An antibody Fv against a Rickettsia WGR domain-containing protein

The surface this antibody covers is a stretch of beta strands and their neighbouring loops, where aromatic, aliphatic and polar side chains lie together. It belongs to our target, a WGR domain-containing protein from Rickettsia.

Target sequence: MAYYWTKDHKYYRLTTQDNLFGTTDLICSWGTLYSNQGNYKVIHCNSQYEIDTHIKRITKIRKARGYILIHTNKA

Starting design: VH: QVQLVQSGAEVKKPGASVKVSCKASGYTFTYYDIHWVRQAPGQGLEWMGWIWPRSGRTNYAQKVQGRVTMTADTSTSTAYMDLRSLRSDDTAVYYCARGIYFEGFDVWGQGTTVTVSS VL: DIVMTQTPLSLSVTPGQPASISCKSSQSLLQINVYRYLYWYLQKPGQPPQLLIYEASNRFSGVPDRFSGSGSGTDFTLKISRVEAEDVGIYYCMQNFWLPFTFGQGTKVEIK

The two are predicted to dock like this:
């Protein structure tokens, strides 16, 4: 699962990574487009409810800061 | 559906210029990058550069720096690649492709054959 | 520039048999031990390239599950579990970790 927002030459990306313990990490990364020198943080989630809650919160913040959702991949 | 339609084949002499067009449809043109990739006969793929249509900002591969200009017309949803001072080794099929940074090039144009011969 | 090296450059496969293509980058394409900036494209005869795999292991929409990608920072593999006639063409790996973006030399896959 992935979410991808942009504002001008900046991006914000949210991906999920399932781990061997049956939990999911939300990996948030941001920076300048086509630069691998961005920042990141990891949010550890123990349920789909926590995942959805963080996605809703992050989506709200990105929209309020003028980011446009460009692409999402939920498969 | 998302589609990129390119202009037709061109035959040029060394020293001339060529301008290839790439018309986008089925998506918001200003939200995605356009990349140009070329392929010489019987050879692999070579990235030439990108343009971000919303701002006109570009990045060119060093090999074509100084000879290429990439532009975009947001009113017609069309990207252009202008290659100047053509040489015989510029003979190639030129592709435009829509870029999603983390998903690569998900939609490609049909290609435009450019032949440079004396 | 990041050099992408594919092996083999040519592969002849009996229909229904597996195929494996290697792609090696001259430097790591891995960011934060998670993101792998490696992509696979197939160019069928007379067609533009089409995206198969993004971020090393994710199948693009509509790509059959007989295609799988794997790999680490510099060593990546594309596997086709059962090669079909429609899979013939030239396979390219690509990196977008660092500008300029670069492709491997291509691997031609044929049916024998």

Residues are numbered sequentially along each chain, with no antibody numbering scheme. Every structure and every change in binding here comes from computation, not measurement. Each step mutates the best design so far, which we call the template.

1. Light-chain Val34, in CDR-L1, rests against target Ile27. Would you expect Val34Asn to help this binder engage the target? Result: No, it should hinder engagement, and the template stays. The variant cannot be placed reliably on the target, so its contacts are unknown. A polar amide is probably a poor substitute for valine beside a hydrocarbon side chain.

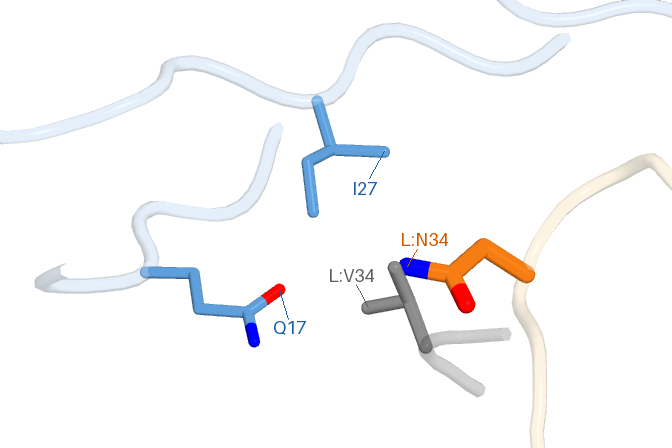
Light-chain Val34Asn near target Gln17 and Ile27, with the old side chain gray, the new one orange and target residues blue. The close-ups each come from a single predicted structure, whose polar contacts are dashed; the text follows the consensus of the predictions, so the two can differ.

2. Heavy-chain Asp33 hydrogen-bonds to target Tyr34, while heavy-chain Tyr101 lies against target Tyr11 and Tyr34 and bonds to the backbone of Ser35. Does the variant with heavy-chain Asp33Glu and Tyr101Asp weaken or strengthen the association? Result: It is predicted to weaken it, and we keep the template. No dependable structure emerges. Trading an aromatic ring for a small charged group may remove useful packing, though the longer acid at position 33 could also contribute.

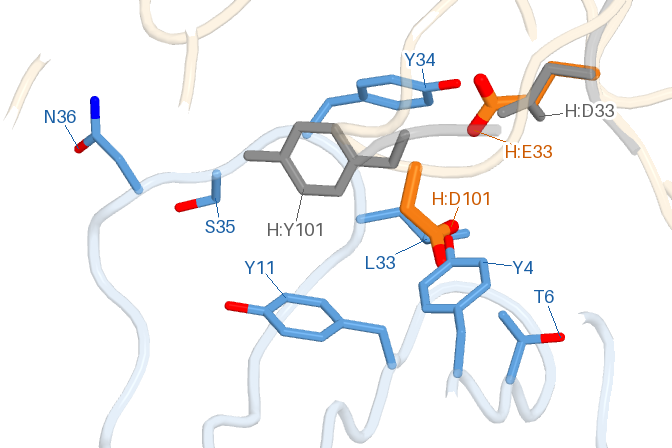
Heavy-chain Tyr101Asp and Asp33Glu, overlaid on the template's pose, with target Tyr11, Tyr34 and Ser35.

3. Light-chain Ile32 touches target Tyr40, and light-chain Phe101 touches target Tyr34. Do Ile32Tyr and Phe101Ile together weaken or strengthen binding? Result: They strengthen predicted binding, and both enter the template. The new tyrosine meets target Ser29, Asn39 and Tyr40 and hydrogen-bonds to the backbone of Gly38 and Asn39. Light-chain Ile101 still touches target Tyr34, now joined by light-chain Leu99, although light-chain Gln31 and Phe97 lose their hydrogen bonds to target Asn36. The tyrosine's broader reach is a plausible explanation, but we cannot separate the two mutations.

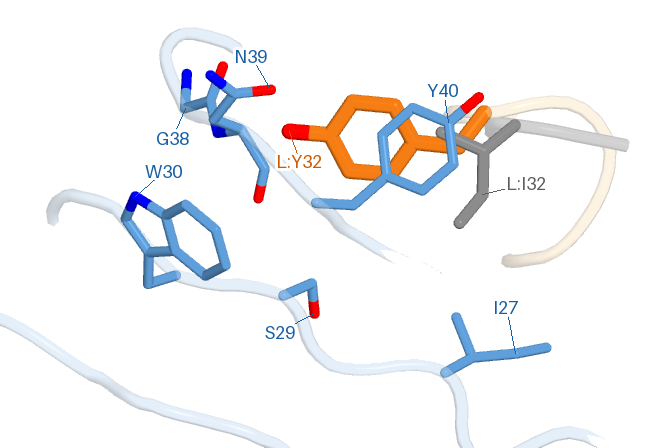
Light-chain Ile32Tyr with target Ser29, Gly38, Asn39 and Tyr40.

4. Heavy-chain Tyr101 sits among target Tyr11, Leu33 and Tyr34, bonding to the Ser35 backbone, and light-chain Asn96 also touches target Tyr34. Would heavy-chain Tyr101Ile with light-chain Asn96Trp be a gain or a loss? Result: A large predicted loss, so neither is kept. The binding geometry is uncertain. Isoleucine lacks tyrosine's ring and hydroxyl, and tryptophan may crowd target Tyr34; either could be responsible.

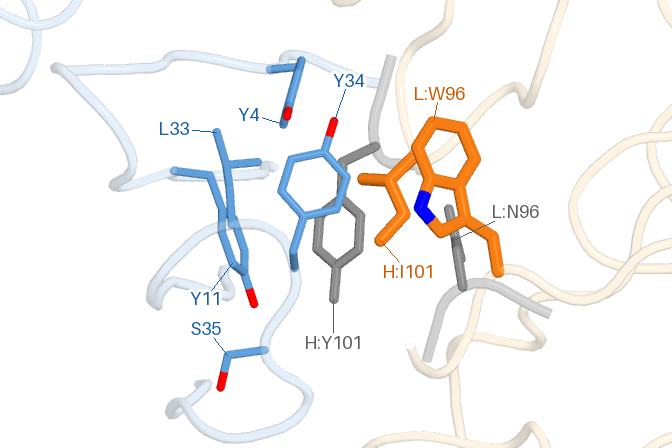
Heavy-chain Tyr101Ile and light-chain Asn96Trp with target Tyr11, Leu33 and Tyr34.

5. Heavy-chain Arg54 only grazes target Ile68, whereas light-chain Tyr32 covers target Ser29, Asn39 and Tyr40. What do heavy-chain Arg54Tyr and light-chain Tyr32Leu do to recognition of the target? Result: Modelled recognition suffers badly, and the template stands. There is no trustworthy pose to inspect. Leucine may cover this patch less well than a flat ring, but the new heavy-chain tyrosine may carry its own cost.

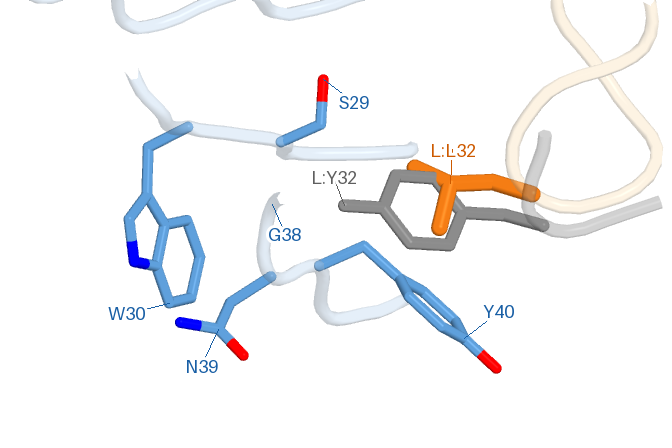
Light-chain Tyr32Leu with target Ser29, Asn39 and Tyr40.

6. Heavy-chain Tyr31 leans on target Ile68 and Ile70, with heavy-chain Arg54 at the fringe of that patch. Would a variant with heavy-chain Tyr31Ala and Arg54Thr outcompete the template? Result: Plausibly not; they are predicted to be evenly matched, and the template remains. Ala31 still touches target Ile68, and its backbone hydrogen-bonds to target Thr6, while Thr54 just brushes target Asp8. Neither large side chain seems essential.

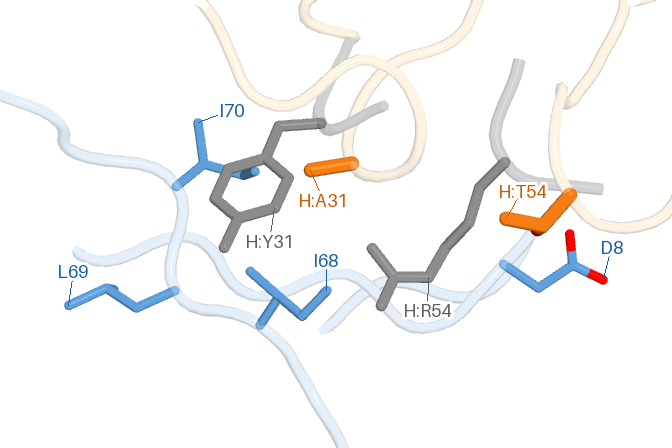
Heavy-chain Tyr31Ala and Arg54Thr with target Asp8, Ile68 and Ile70.

7. Besides its ring contacts, light-chain Tyr32 hydrogen-bonds to the target backbone at Gly38 and Asn39. Would you expect Tyr32Phe to help engagement? Result: No, computed engagement seems unaffected, so tyrosine stays. Phenylalanine loses those bonds yet lies against target Ser29, Gly38, Asn39 and Tyr40. This single mutation suggests that the ring matters more than the hydroxyl, perhaps because bonds to the target merely replace bonds to water.

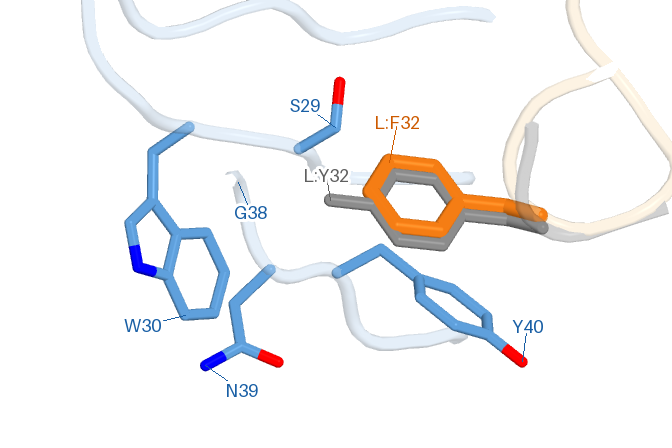
Light-chain Tyr32Phe with target Ser29, Gly38, Asn39 and Tyr40.

8. Heavy-chain Ile100, in CDR-H3, contacts target Tyr4 on a strand. Does the Ile100Leu variant weaken or strengthen the association? Result: It weakens the predicted association and is set aside. Leucine still meets target Tyr4 and also reaches Ile70, so the contacts do not explain the loss. Touching more of the target need not mean fitting it better.

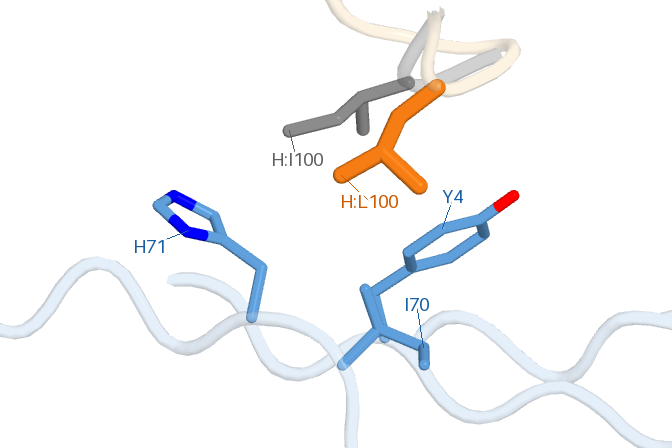
Heavy-chain Ile100Leu with target Tyr4, Ile70 and His71.

9. Heavy-chain Phe102 nestles against target Tyr4, Tyr11 and Arg13, and light-chain Tyr32 lies over target Ser29, Asn39 and Tyr40. Do heavy-chain Phe102Gln and light-chain Tyr32Ser weaken or strengthen binding? Result: They greatly weaken predicted binding, and neither is carried forward. The complex is too uncertain to read contacts from. Replacing both rings with smaller polar groups probably sacrifices packing, though we cannot apportion the damage.

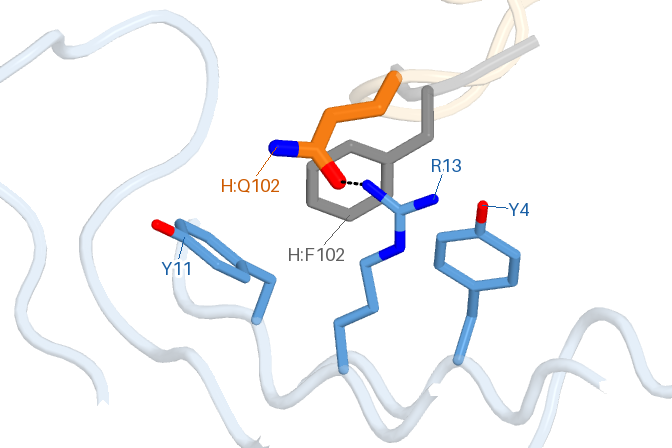
Heavy-chain Phe102Gln with target Tyr4, Tyr11 and Arg13.

10. Heavy-chain Glu103 touches target His71 and hydrogen-bonds to it. Would Glu103Leu be a gain or a loss? Result: A large predicted gain, and it joins the template. Leucine stays against target His71 without the hydrogen bond. Elsewhere, heavy-chain Asp33 and Trp50 gain contact with target His9, the aspartate adding a hydrogen bond, while heavy-chain Trp52 and Arg57 and light-chain Leu99 give up some packing. Burying a charge is costly, so leucine may cover this spot more cheaply than glutamate; the wider rearrangement may also contribute.

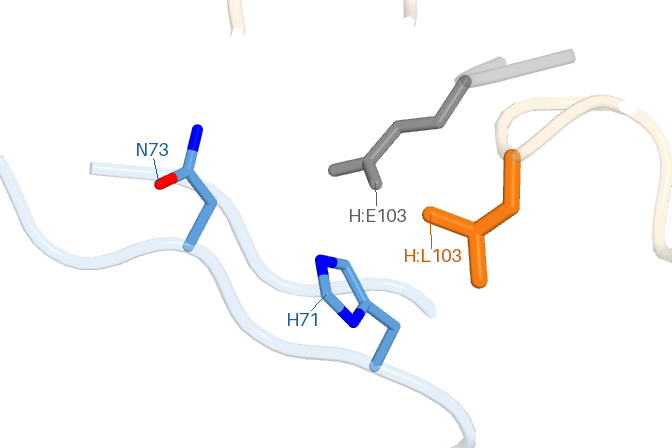
Heavy-chain Glu103Leu with target His71 and Asn73.

11. Heavy-chain Phe102 now contacts target Tyr4, Tyr11 and Leu33. Light-chain Phe97 touches target Asn36 and bonds to it through its own backbone. How do heavy-chain Phe102Asp and light-chain Phe97Val affect recognition? Result: Predicted recognition suffers severely, and the template is unchanged. No reliable arrangement is found. A carboxylate probably suits those aromatic and aliphatic neighbours poorly, although the smaller light-chain residue may share the blame.

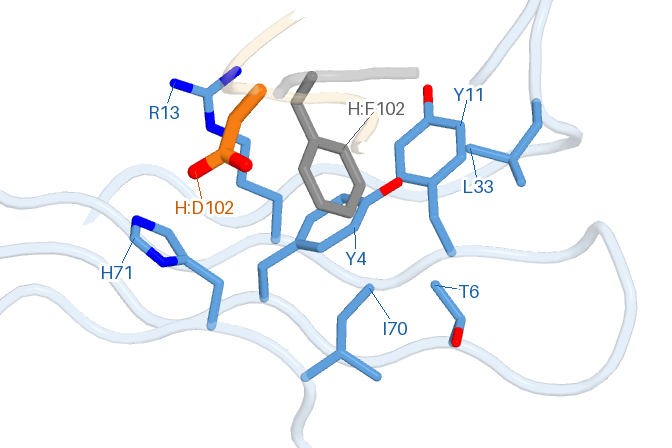
Heavy-chain Phe102Asp with target Tyr4, Tyr11, Arg13 and Leu33.

12. Heavy-chain His35 touches and hydrogen-bonds to target Tyr34, and heavy-chain Trp52 rests on target Asp8 and His9. Would a variant with His35Trp and Trp52Leu outcompete the template? Result: Plausibly not; the prediction puts them about level, and we keep the template. Trp35 preserves both interactions with target Tyr34, and Leu52 retains target His9. Heavy-chain Arg57 replaces Asp33 and Trp50 against that histidine, and heavy-chain Leu103 reaches target Tyr4. These exchanges may roughly cancel.

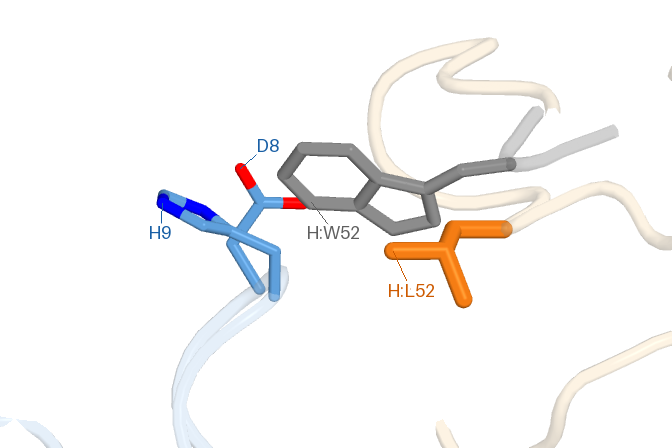
Heavy-chain Trp52Leu with target Asp8 and His9.

13. Heavy-chain Trp52 still rests on target Asp8 and His9, while light-chain Trp98 scarcely reaches target Asn36. Would you expect heavy-chain Trp52Ile with light-chain Trp98Gln to help engagement? Result: Yes, it is predicted to help, and both enter the template. Ile52 touches target His9, and Gln98 hydrogen-bonds to target Asn36. Target Asp8 gains a hydrogen bond from heavy-chain Ser55 and a salt bridge with heavy-chain Arg57. Heavy-chain Asp33 and Trp50 leave target His9, and the tryptophan meets target Leu33. Smaller side chains may let polar partners approach these loops, but neither mutation can be credited alone.

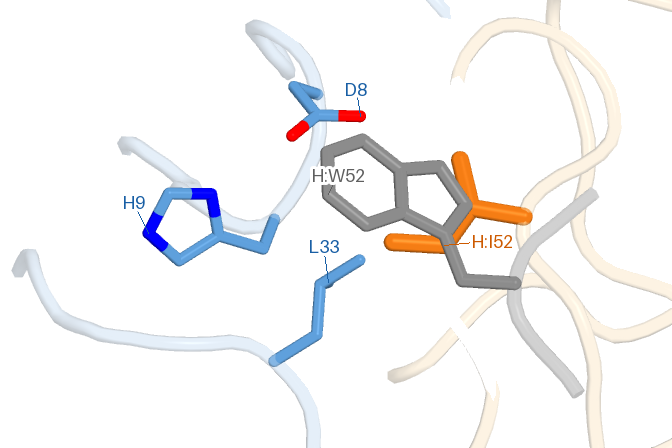
Heavy-chain Trp52Ile with target Asp8, His9 and Leu33.

14. Light-chain Tyr32 holds its patch around target Asn39, and light-chain Phe97 lies against target Asn36. Does the variant with Tyr32Phe and Phe97Leu weaken or strengthen the association? Result: It is predicted to do neither, and the template stays. Phe32 covers the same patch without hydrogen bonds. The backbones of light-chain Leu97 and Leu99 bond to those of target Ser35 and Tyr34, respectively, while heavy-chain Tyr101 loses its bond to target Ser35. Again the ring seems sufficient at position 32, and the other changes may balance out.

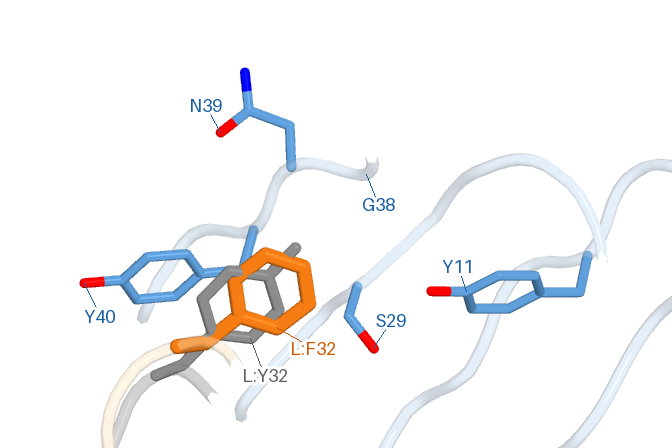
Light-chain Tyr32Phe with target Ser29, Gly38, Asn39 and Tyr40.

15. Heavy-chain Asp33 hydrogen-bonds to target Tyr34. Heavy-chain Tyr101 contacts target Tyr4, Tyr11, Leu33 and Tyr34 and bonds to the Ser35 backbone. Do Asp33Ile and Tyr101Leu weaken or strengthen binding? Result: They weaken predicted binding and are not kept. Both new side chains retain the old neighbours but lose the hydrogen bonds, and heavy-chain Trp50 parts from target Leu33. Aliphatic contact alone seems a poorer match for this loop, though which mutation costs more is unresolved.

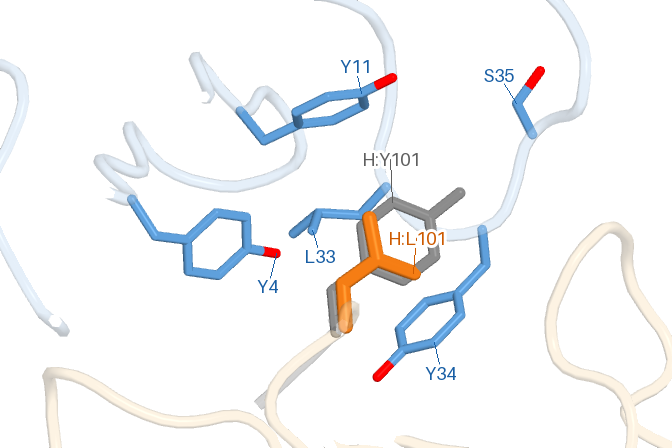
Heavy-chain Tyr101Leu with target Tyr4, Tyr11, Leu33, Tyr34 and Ser35.

The best design overall is the template from step 13. It carries heavy-chain Trp52Ile and Glu103Leu with light-chain Ile32Tyr, Trp98Gln and Phe101Ile. It is predicted to bind far better than the start, and its interface is modelled with confidence.

Final design: VH: QVQLVQSGAEVKKPGASVKVSCKASGYTFTYYDIHWVRQAPGQGLEWMGWIIPRSGRTNYAQKVQGRVTMTADTSTSTAYMDLRSLRSDDTAVYYCARGIYFLGFDVWGQGTTVTVSS VL: DIVMTQTPLSLSVTPGQPASISCKSSQSLLQYNVYRYLYWYLQKPGQPPQLLIYEASNRFSGVPDRFSGSGSGTDFTLKISRVEAEDVGIYYCMQNFQLPITFGQGTKVEIK

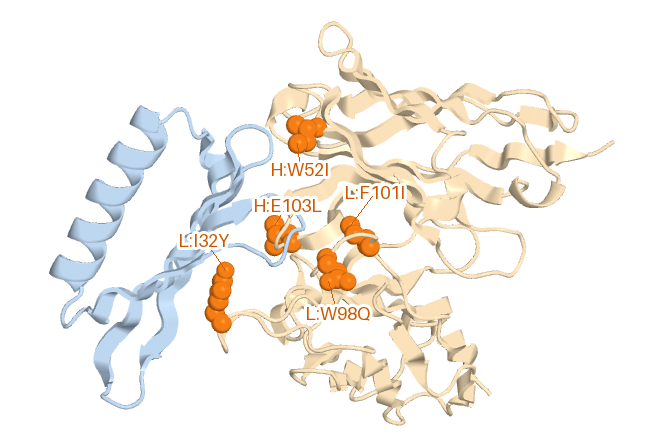
The whole final complex, with the target pale blue, the binder pale orange and side chains that differ from the start as orange spheres.

So what does this target want from a binder? On its strands, the predictions favor a hydrophobic CDR-H3: heavy-chain Ile100 against target Tyr4, heavy-chain Tyr101 and Phe102 against target Tyr4 and Tyr11, and leucine over glutamate at heavy-chain 103, beside target His71. The evidence at positions 100 and 103 comes from single mutations; for the two rings it comes only from pairs. In CDR-L1, the predictions favor valine at 34 against target Ile27, and either tyrosine or phenylalanine at 32, over target Ser29, Asn39 and Tyr40.

On the target's loops, they favor packing combined with polar partners. Heavy-chain Asp33 and His35 hydrogen-bond to target Tyr34, heavy-chain Ser55 and Arg57 engage target Asp8, and light-chain Gln98 bonds to target Asn36. Light-chain Tyr35 and Glu55 also meet the target's strands around Arg13, but their importance is untested. Heavy-chain positions 31, 35 and 52 appear to allow some variety.

The predictions argue against polar or charged replacements for the CDR-H3 rings, asparagine at light-chain 34, and giving up the aromatic ring at light-chain 32 or heavy-chain 101. At heavy-chain 100, they disfavor even the modest change from isoleucine to leucine.